Nanobody substitutions against a Bacillota HTH MerR-type domain

An arginine on one of the target's helices stands out at this site, its long, positively charged side chain met by both acidic and hydrophobic residues of the binder. The target is an HTH MerR-type domain-containing protein from Bacillota, possibly a single domain of it, and the binder is a nanobody. Every structure and effect on binding described here is a computational judgment of a modelled interface, with nothing measured.

Target sequence: MESSSKDPVFSISVAARLVGTSIRVLRYYEEMGLITPYRTDGNTRLYSDHNIKKLKLVFLLQKEKEVNLSGIKIILGIIADQKMTDGKVKELLLKF

Starting nanobody: EVQLVESGGGLVQAGGSLRLSCVASGIGANLNHMAWYRQPPGNERDWVATIIRDETDYADSVKGRFTVSRDNAKNTLYLQMNSLEPEDTATYYCWDVEKAIWGQGTLVTVSS

Predicted starting complex, target first:
């Protein structure tokens, strides 16, 4: 299998399993603007490795740092604006 | 601030039933986006069930045995657990998905 981290290859059910949550929560996250999965012509959601890493970060922030969704949206916005790598984000989160 | 308090855990024989409760209190408390997780001894917290508005979802291991519901008048979320197995032994937590608030947990022990 050859894919880049941005190729949308995972169904919502596989994504939910990889992240450790429900399909309903992933749909809720999309509704709240936390993630935008690829939509097929048949309106089926597909997730990339990049999406999965982002979702795992969201869950780390919620479950371990007890950050609510409003705070997470701000953090994700800062990460994107600063073009932070996954490694830099992880390093910073370990300090707190 | 919003607080969540679980209750209803205890010791039960395999095949038995328990109903867990999670009472939400405080300004802004609501039950619109809730989940149940459980933490088996020595393990990480595992997702059990979710209720987002009126839509529910369950982990494969509990489908058909567990039912999540809520009573908005009592500000209480429930987890009805039937046909309990020793593998269901864990501390059960309710969790507010939006506010990222955990309850303190209630221990369920299922003996064989």

Numbering runs sequentially along each chain, without an antibody scheme. The arginine is target Arg24, and the binder's CDR2 gathers around it and the nearby Ser22. CDR3 lies against target Val25, Tyr28 and the stretch from Phe59 to Leu69. All substitutions are in the binder, and each mutant is made from and compared with the reference, the best design up to that point.

It seems from the prediction that T50E+E98T binds much less strongly than the reference. Thr50 in CDR2 hydrogen-bonds to target Ser22, while Glu98 in CDR3 makes a backbone-to-backbone hydrogen bond with target Leu69. The mutant cannot be placed reliably, so its contacts are unknown. A longer, charged glutamate may fit poorly beside the serine, though either substitution could be responsible.

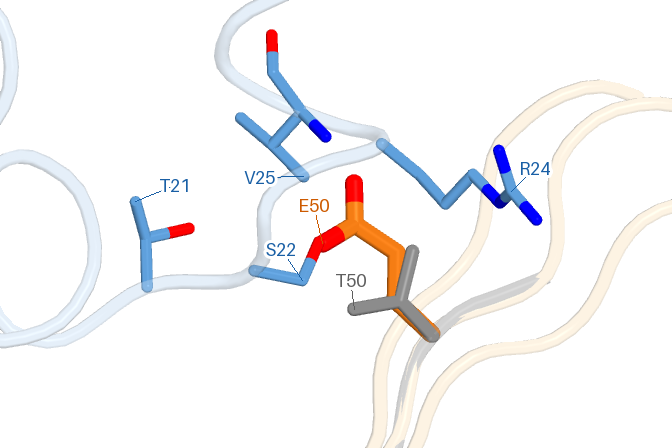
T50E laid onto the earlier pose near target Ser22 and Val25, with the old side chain gray, the new one orange and target residues blue. Each close-up shows one of several predicted models, with close polar atoms joined by dashes; some don't hold up in repeat predictions, and the text doesn't count them.

For T50D+T56V+A100V, the computed verdict is a severely impaired binder. Again an acid replaces the threonine at target Ser22. Thr56 in CDR2 only grazes target Arg24, and Ala100 in CDR3 sits against target Gln62 and Glu66, where a branched valine would need more room. No dependable pose emerges, and the three effects cannot be separated.

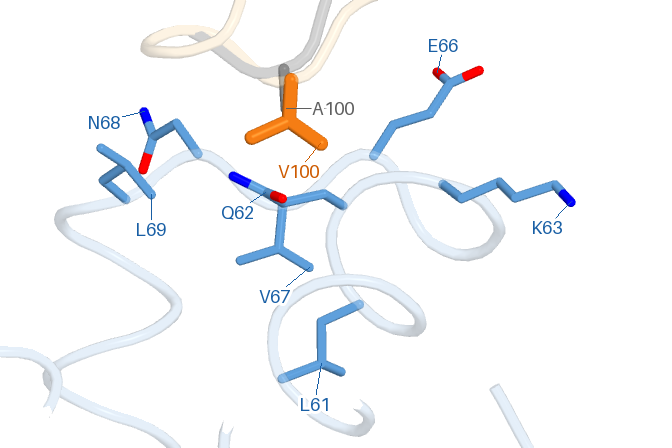
A100V with target Gln62, Glu66, Val67 and Leu69.

Predicted binding under R53Q+D57E+A100V is impaired. In CDR2, neutral glutamine cannot keep the salt bridge from Arg53 to target Glu31. Glutamate keeps the charge of Asp57 but lengthens a side chain that lies against target Ser22 and Arg24 and hydrogen-bonds to the Ile23 backbone. Either change, or the extra bulk at 100, could explain the loss, and the pose is uncertain.

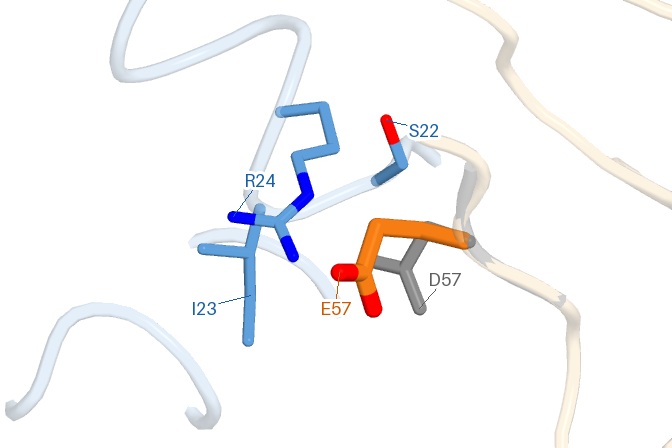
D57E laid onto the earlier pose beside target Ser22, Ile23 and Arg24.

What I52S+E55L+A100L does to modelled binding is reduce it sharply. Ile52 and Glu55 in CDR2 both lie against target Arg24, and Glu55 forms salt bridges with it and with Arg27. Serine offers less hydrophobic surface, leucine at 55 has no charge, and leucine at 100 adds bulk beside target Gln62. With no settled pose, all three remain suspects.

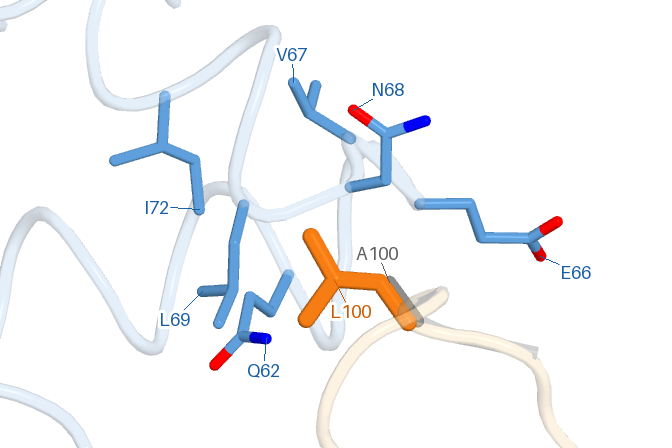
A100L laid onto the earlier pose among target Gln62, Glu66, Leu69 and Ile72.

With A100L alone, predicted affinity is far lower than that of the reference. This substitution is therefore enough for a large loss, though that does not clear its two earlier companions. The mutant has no reliable placement. Alanine brings only a methyl group to target Gln62 and Glu66, and the likely inference is that leucine overfills the space.

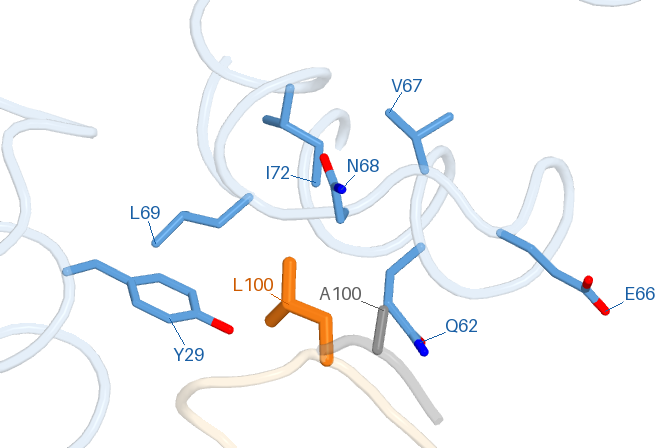
A100L with target Tyr29, Gln62, Glu66 and Leu69.

I52V appears in the model to bind less strongly than the reference. Valine keeps the branched, hydrophobic character of Ile52 but is one carbon smaller. The pose becomes uncertain, so the explanation is tentative: the extra carbon may be needed to cover the nonpolar stem of target Arg24.

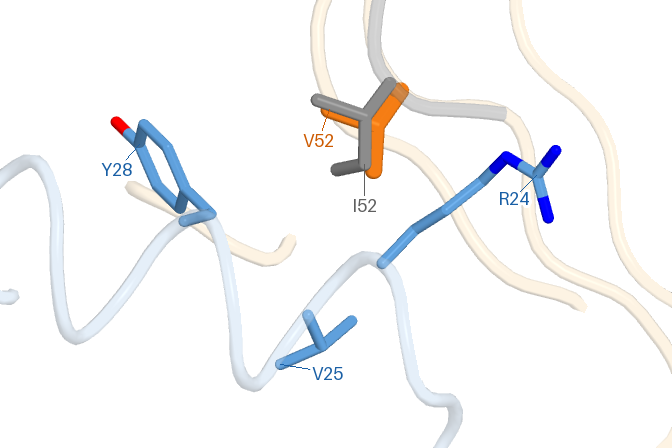
I52V beside target Arg24, Val25 and Tyr28.

The computed verdict on T56I is an impaired binder. Thr56 has only a glancing contact with target Arg24, and the mutant gives no trustworthy pose, so contacts do not explain the result. Perhaps a small polar residue suits this part of CDR2 better than a larger hydrophobic one.

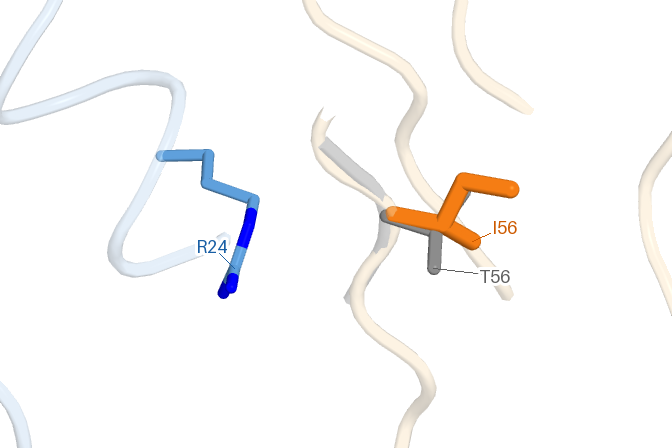
T56I near target Arg24.

Binding under E98R is expected to be weaker. Glu98 holds target Leu69 through its backbone, which arginine could in principle also do, yet the mutant is not placed with any certainty. The reversal of charge may be unfavorable near a site that carries several basic residues.

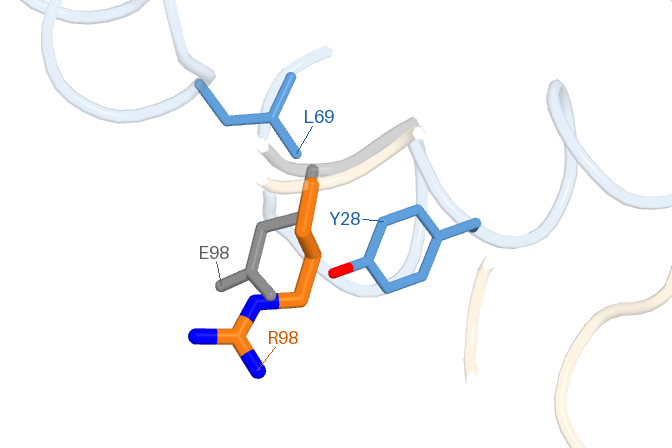
E98R beside target Tyr28 and Leu69.

The predicted effect of L31T+E98P+A100S is to improve binding, and this mutant becomes the reference. Position 31 in CDR1 makes no lasting target contact with either residue. Pro98 keeps the backbone hydrogen bond to target Leu69 and adds contact with Tyr28, and its ring may also stiffen CDR3. Ser100 still lies against target Gln62 and Glu66, but now hydrogen-bonds to Gln62 and to the Val67 backbone. A hydroxyl seems small enough to fit and able to use polar partners that alanine cannot.

Elsewhere, binder Ile52 gains contact with target Tyr28, Thr50 loses its close fit against Ser22 while keeping the hydrogen bond, and Trp102 loses a hydrogen bond to the Lys63 backbone. The gain belongs to the three substitutions as a set.

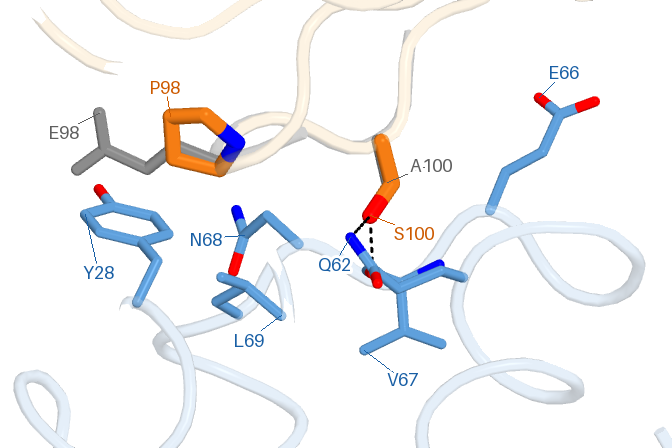
A100S and E98P with target Tyr28, Gln62, Glu66, Val67 and Leu69.

The modelled affinity of T50N+V97I is higher than that of the reference, and both substitutions are carried forward. Asn50 preserves the hydrogen bond to target Ser22 and also reaches Val25. In CDR3, Ile97 retains valine's contact with target Tyr28 and its backbone hydrogen bond to Gln62, while extending to Tyr29. Each slightly larger side chain plausibly fills spare room without giving up an existing bond, though neither is tested alone.

Binder Tyr37, in the framework, trades contact with target Phe59 for contact and a hydrogen bond with Lys63. Asp57 gains a salt bridge to target Arg24, and Pro98 loses its contact with Tyr28.

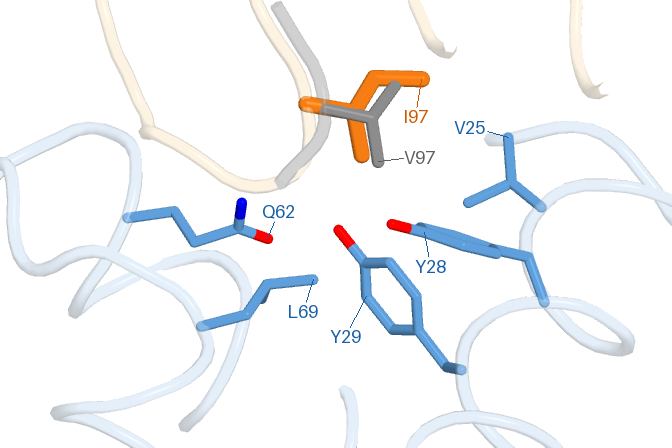
V97I among target Val25, Tyr28, Tyr29, Gln62 and Leu69.

It seems from the model that T56A+D57W+K99D binds far less strongly than the new reference. Tryptophan puts a large neutral ring where Asp57 lies against target Ser22 and pairs with Arg24. Thr56 only skims that arginine, and Lys99 in CDR3 just brushes target Asn68. Losing the aspartate is the most obvious chemical cost, but the pose is unresolved and the other substitutions may contribute.

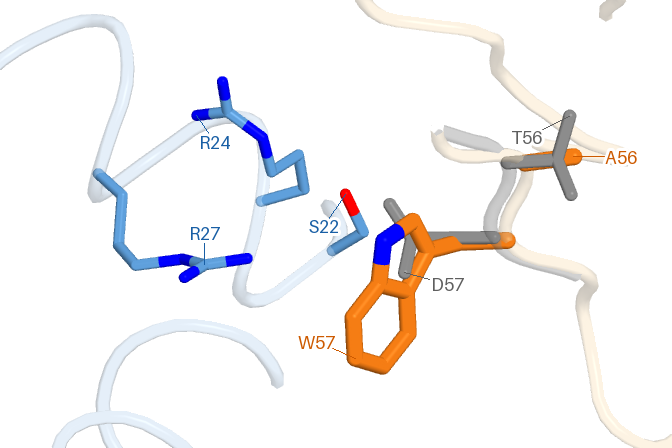
D57W and T56A near target Ser22, Arg24 and Arg27.

For P98K, the computed verdict is a greatly impaired binder. Here the complex is still well defined. Lys98 keeps the backbone hydrogen bond to target Leu69 but loses the close fit that proline has against that residue, and neighboring Ile97 loses contact with target Tyr29. The backbone bond alone is evidently insufficient, and a compact ring may hold CDR3 in place better than a flexible chain. As with arginine earlier, positive charge could also be a liability.

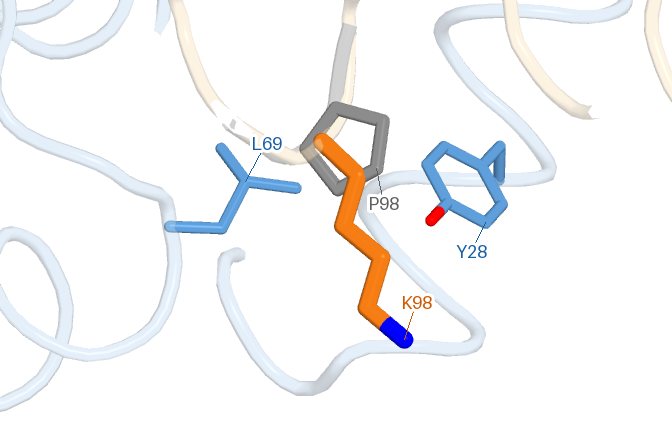
P98K beside target Tyr28 and Leu69.

Predicted binding under S100Q is badly impaired, with no reliable pose. Glutamine can form hydrogen bonds, but its polar group lies much farther from the backbone than the serine hydroxyl that engages target Gln62 and Val67. Together with the leucine result, this suggests a size limit that applies to polar and nonpolar side chains alike.

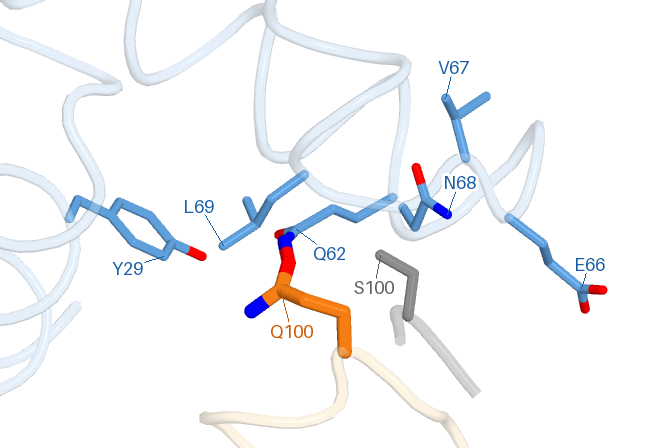
S100Q with target Tyr29, Gln62, Glu66 and Val67.

What T56Y+S100H does to computed binding is reduce it greatly. Tyrosine replaces a threonine at the fringe of target Arg24, and histidine puts a ring into the serine's place beside Gln62 and Glu66. The arrangement of the complex is uncertain. Crowding at 100 would fit the earlier results, but position 56 has also proved sensitive by itself.

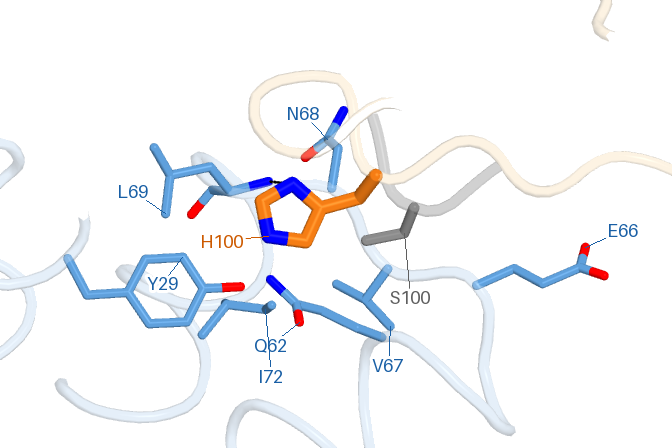
S100H among target Gln62, Glu66, Val67 and Leu69.

The expected affinity of E55Y is far lower than that of the reference. Glu55 both rests against target Arg24 and forms a salt bridge with it. An aromatic ring can stack with arginine, but this mutant finds no convincing pose. The likely reading is that tyrosine cannot make up for the lost negative charge, or is too bulky here.

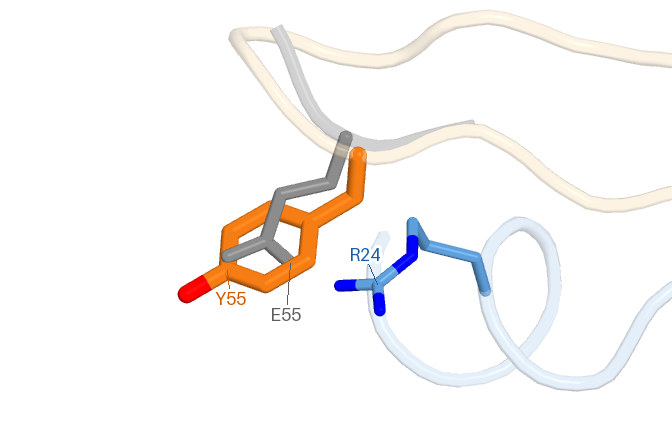
E55Y beside target Arg24.

K99H+S100D appears in the prediction to bind much less strongly than the reference. Histidine replaces the lysine at the edge of target Asn68. Aspartate is fairly short, but it would bring a negative charge near target Glu66 and cannot donate a hydrogen bond as serine can. That mismatch is a plausible cause, although the pose is unknown and K99H may share the responsibility.

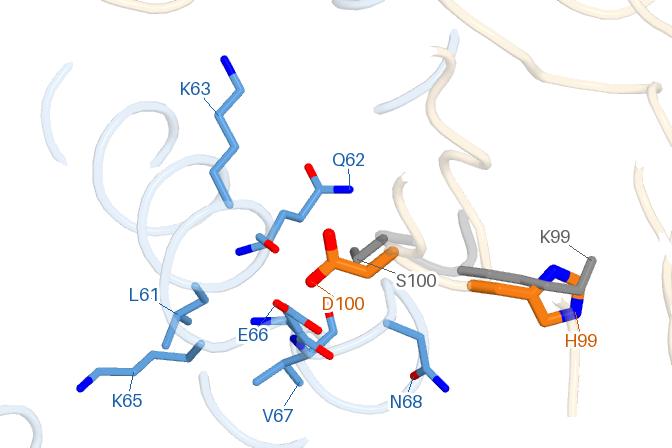
S100D and K99H laid onto the earlier pose near target Gln62, Glu66, Val67 and Asn68.

The modelled verdict on I52P+K99S is a severely impaired binder. Ile52 spans target Arg24 and Tyr28 in the reference, whereas proline has less reach and could distort the CDR2 backbone. Serine at 99 shortens a side chain that has little target contact. The mutant cannot be positioned reliably, and the earlier loss with valine makes position 52 a reasonable but unproven suspect.

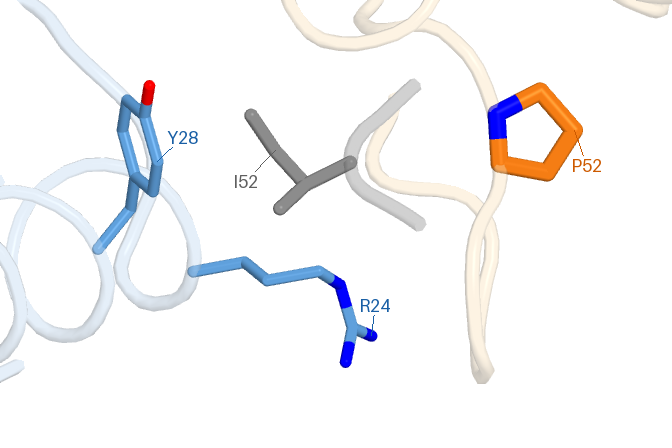
I52P laid onto the earlier pose beside target Arg24 and Tyr28.

Predicted binding under T31L is improved, and this mutant becomes the reference. It restores the starting leucine in CDR1. Neither residue holds a persistent contact with the target, so any benefit is presumably indirect, perhaps through the shape of the loop. It also suggests that the earlier gain from L31T+E98P+A100S came from the CDR3 pair.

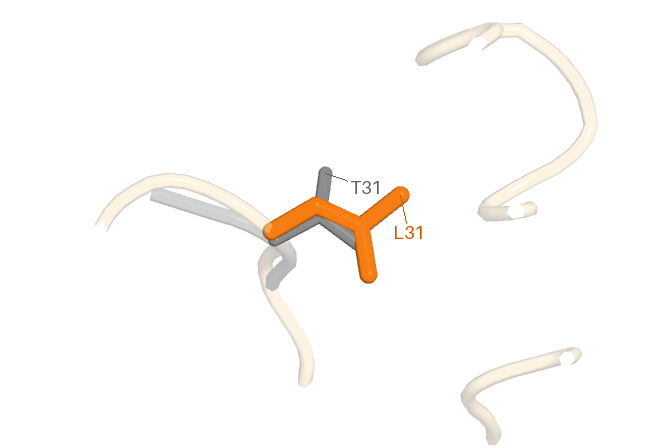
T31L, with no target residue close enough to be drawn.

The computed effect of D57S+K99R is to reduce binding sharply. Serine gives up the salt bridge from Asp57 to target Arg24, while arginine keeps the positive charge of Lys99 near target Asn68. Charge loss at 57 is the simpler explanation, but there is no dependable pose and neither substitution is isolated.

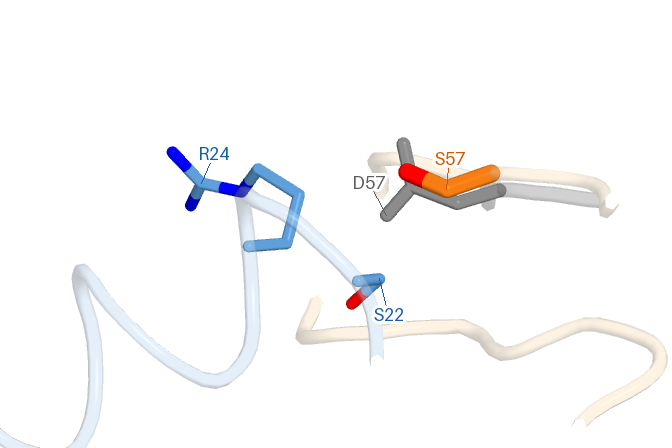
D57S beside target Ser22 and Arg24.

The best design overall is the T31L mutant, which differs from the start by T50N+V97I+E98P+A100S. It is predicted to bind far better than the starting nanobody, and its interface is modelled with confidence.

Final nanobody: EVQLVESGGGLVQAGGSLRLSCVASGIGANLNHMAWYRQPPGNERDWVANIIRDETDYADSVKGRFTVSRDNAKNTLYLQMNSLEPEDTATYYCWDIPKSIWGQGTLVTVSS

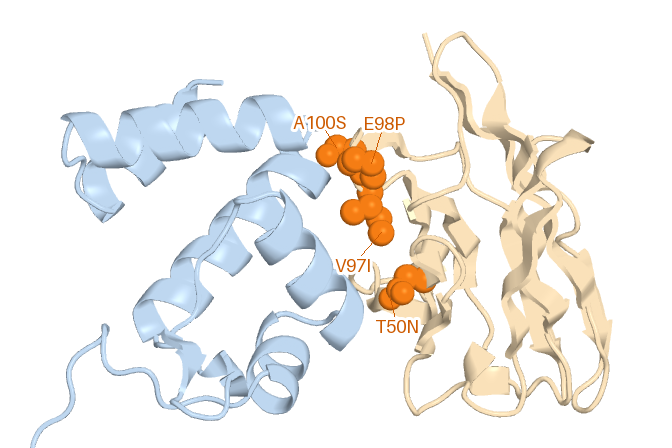
The whole final complex, with the target pale blue, the binder pale orange and the side chains that differ from the start as orange spheres.

Around target Arg24, the predictions favor a hydrophobic isoleucine at binder position 52 and acidic residues at 55 and 57. The evidence is most direct for Ile52 and Glu55, since Asp57 is only ever changed in combination. Position 50 appears to suit a neutral hydrogen-bonding residue such as asparagine, facing target Ser22 and Val25, and Arg53 supplies a positive charge for target Glu31.

In CDR3, the predictions favor a branched hydrophobic residue at 97 against target Tyr28 and Tyr29, proline at 98 against Leu69, and a very small residue at 100, with serine able to bond to Gln62 and the Val67 backbone. Untested binder aromatics complete the interface: His33 on target Tyr28, Trp47 on Thr21 and Ser22, Trp95 on Phe59, Gln62 and Lys63, and Tyr37 and Trp102 on Lys63.

The predictions argue against bulk at 100, basic residues at 98, a smaller side chain at 52 and loss of the acid at 55. Less directly, they discourage acids at 50 and replacing Asp57. They also favor keeping Leu31 and Thr56, which affect modelled binding despite little or no contact with the target.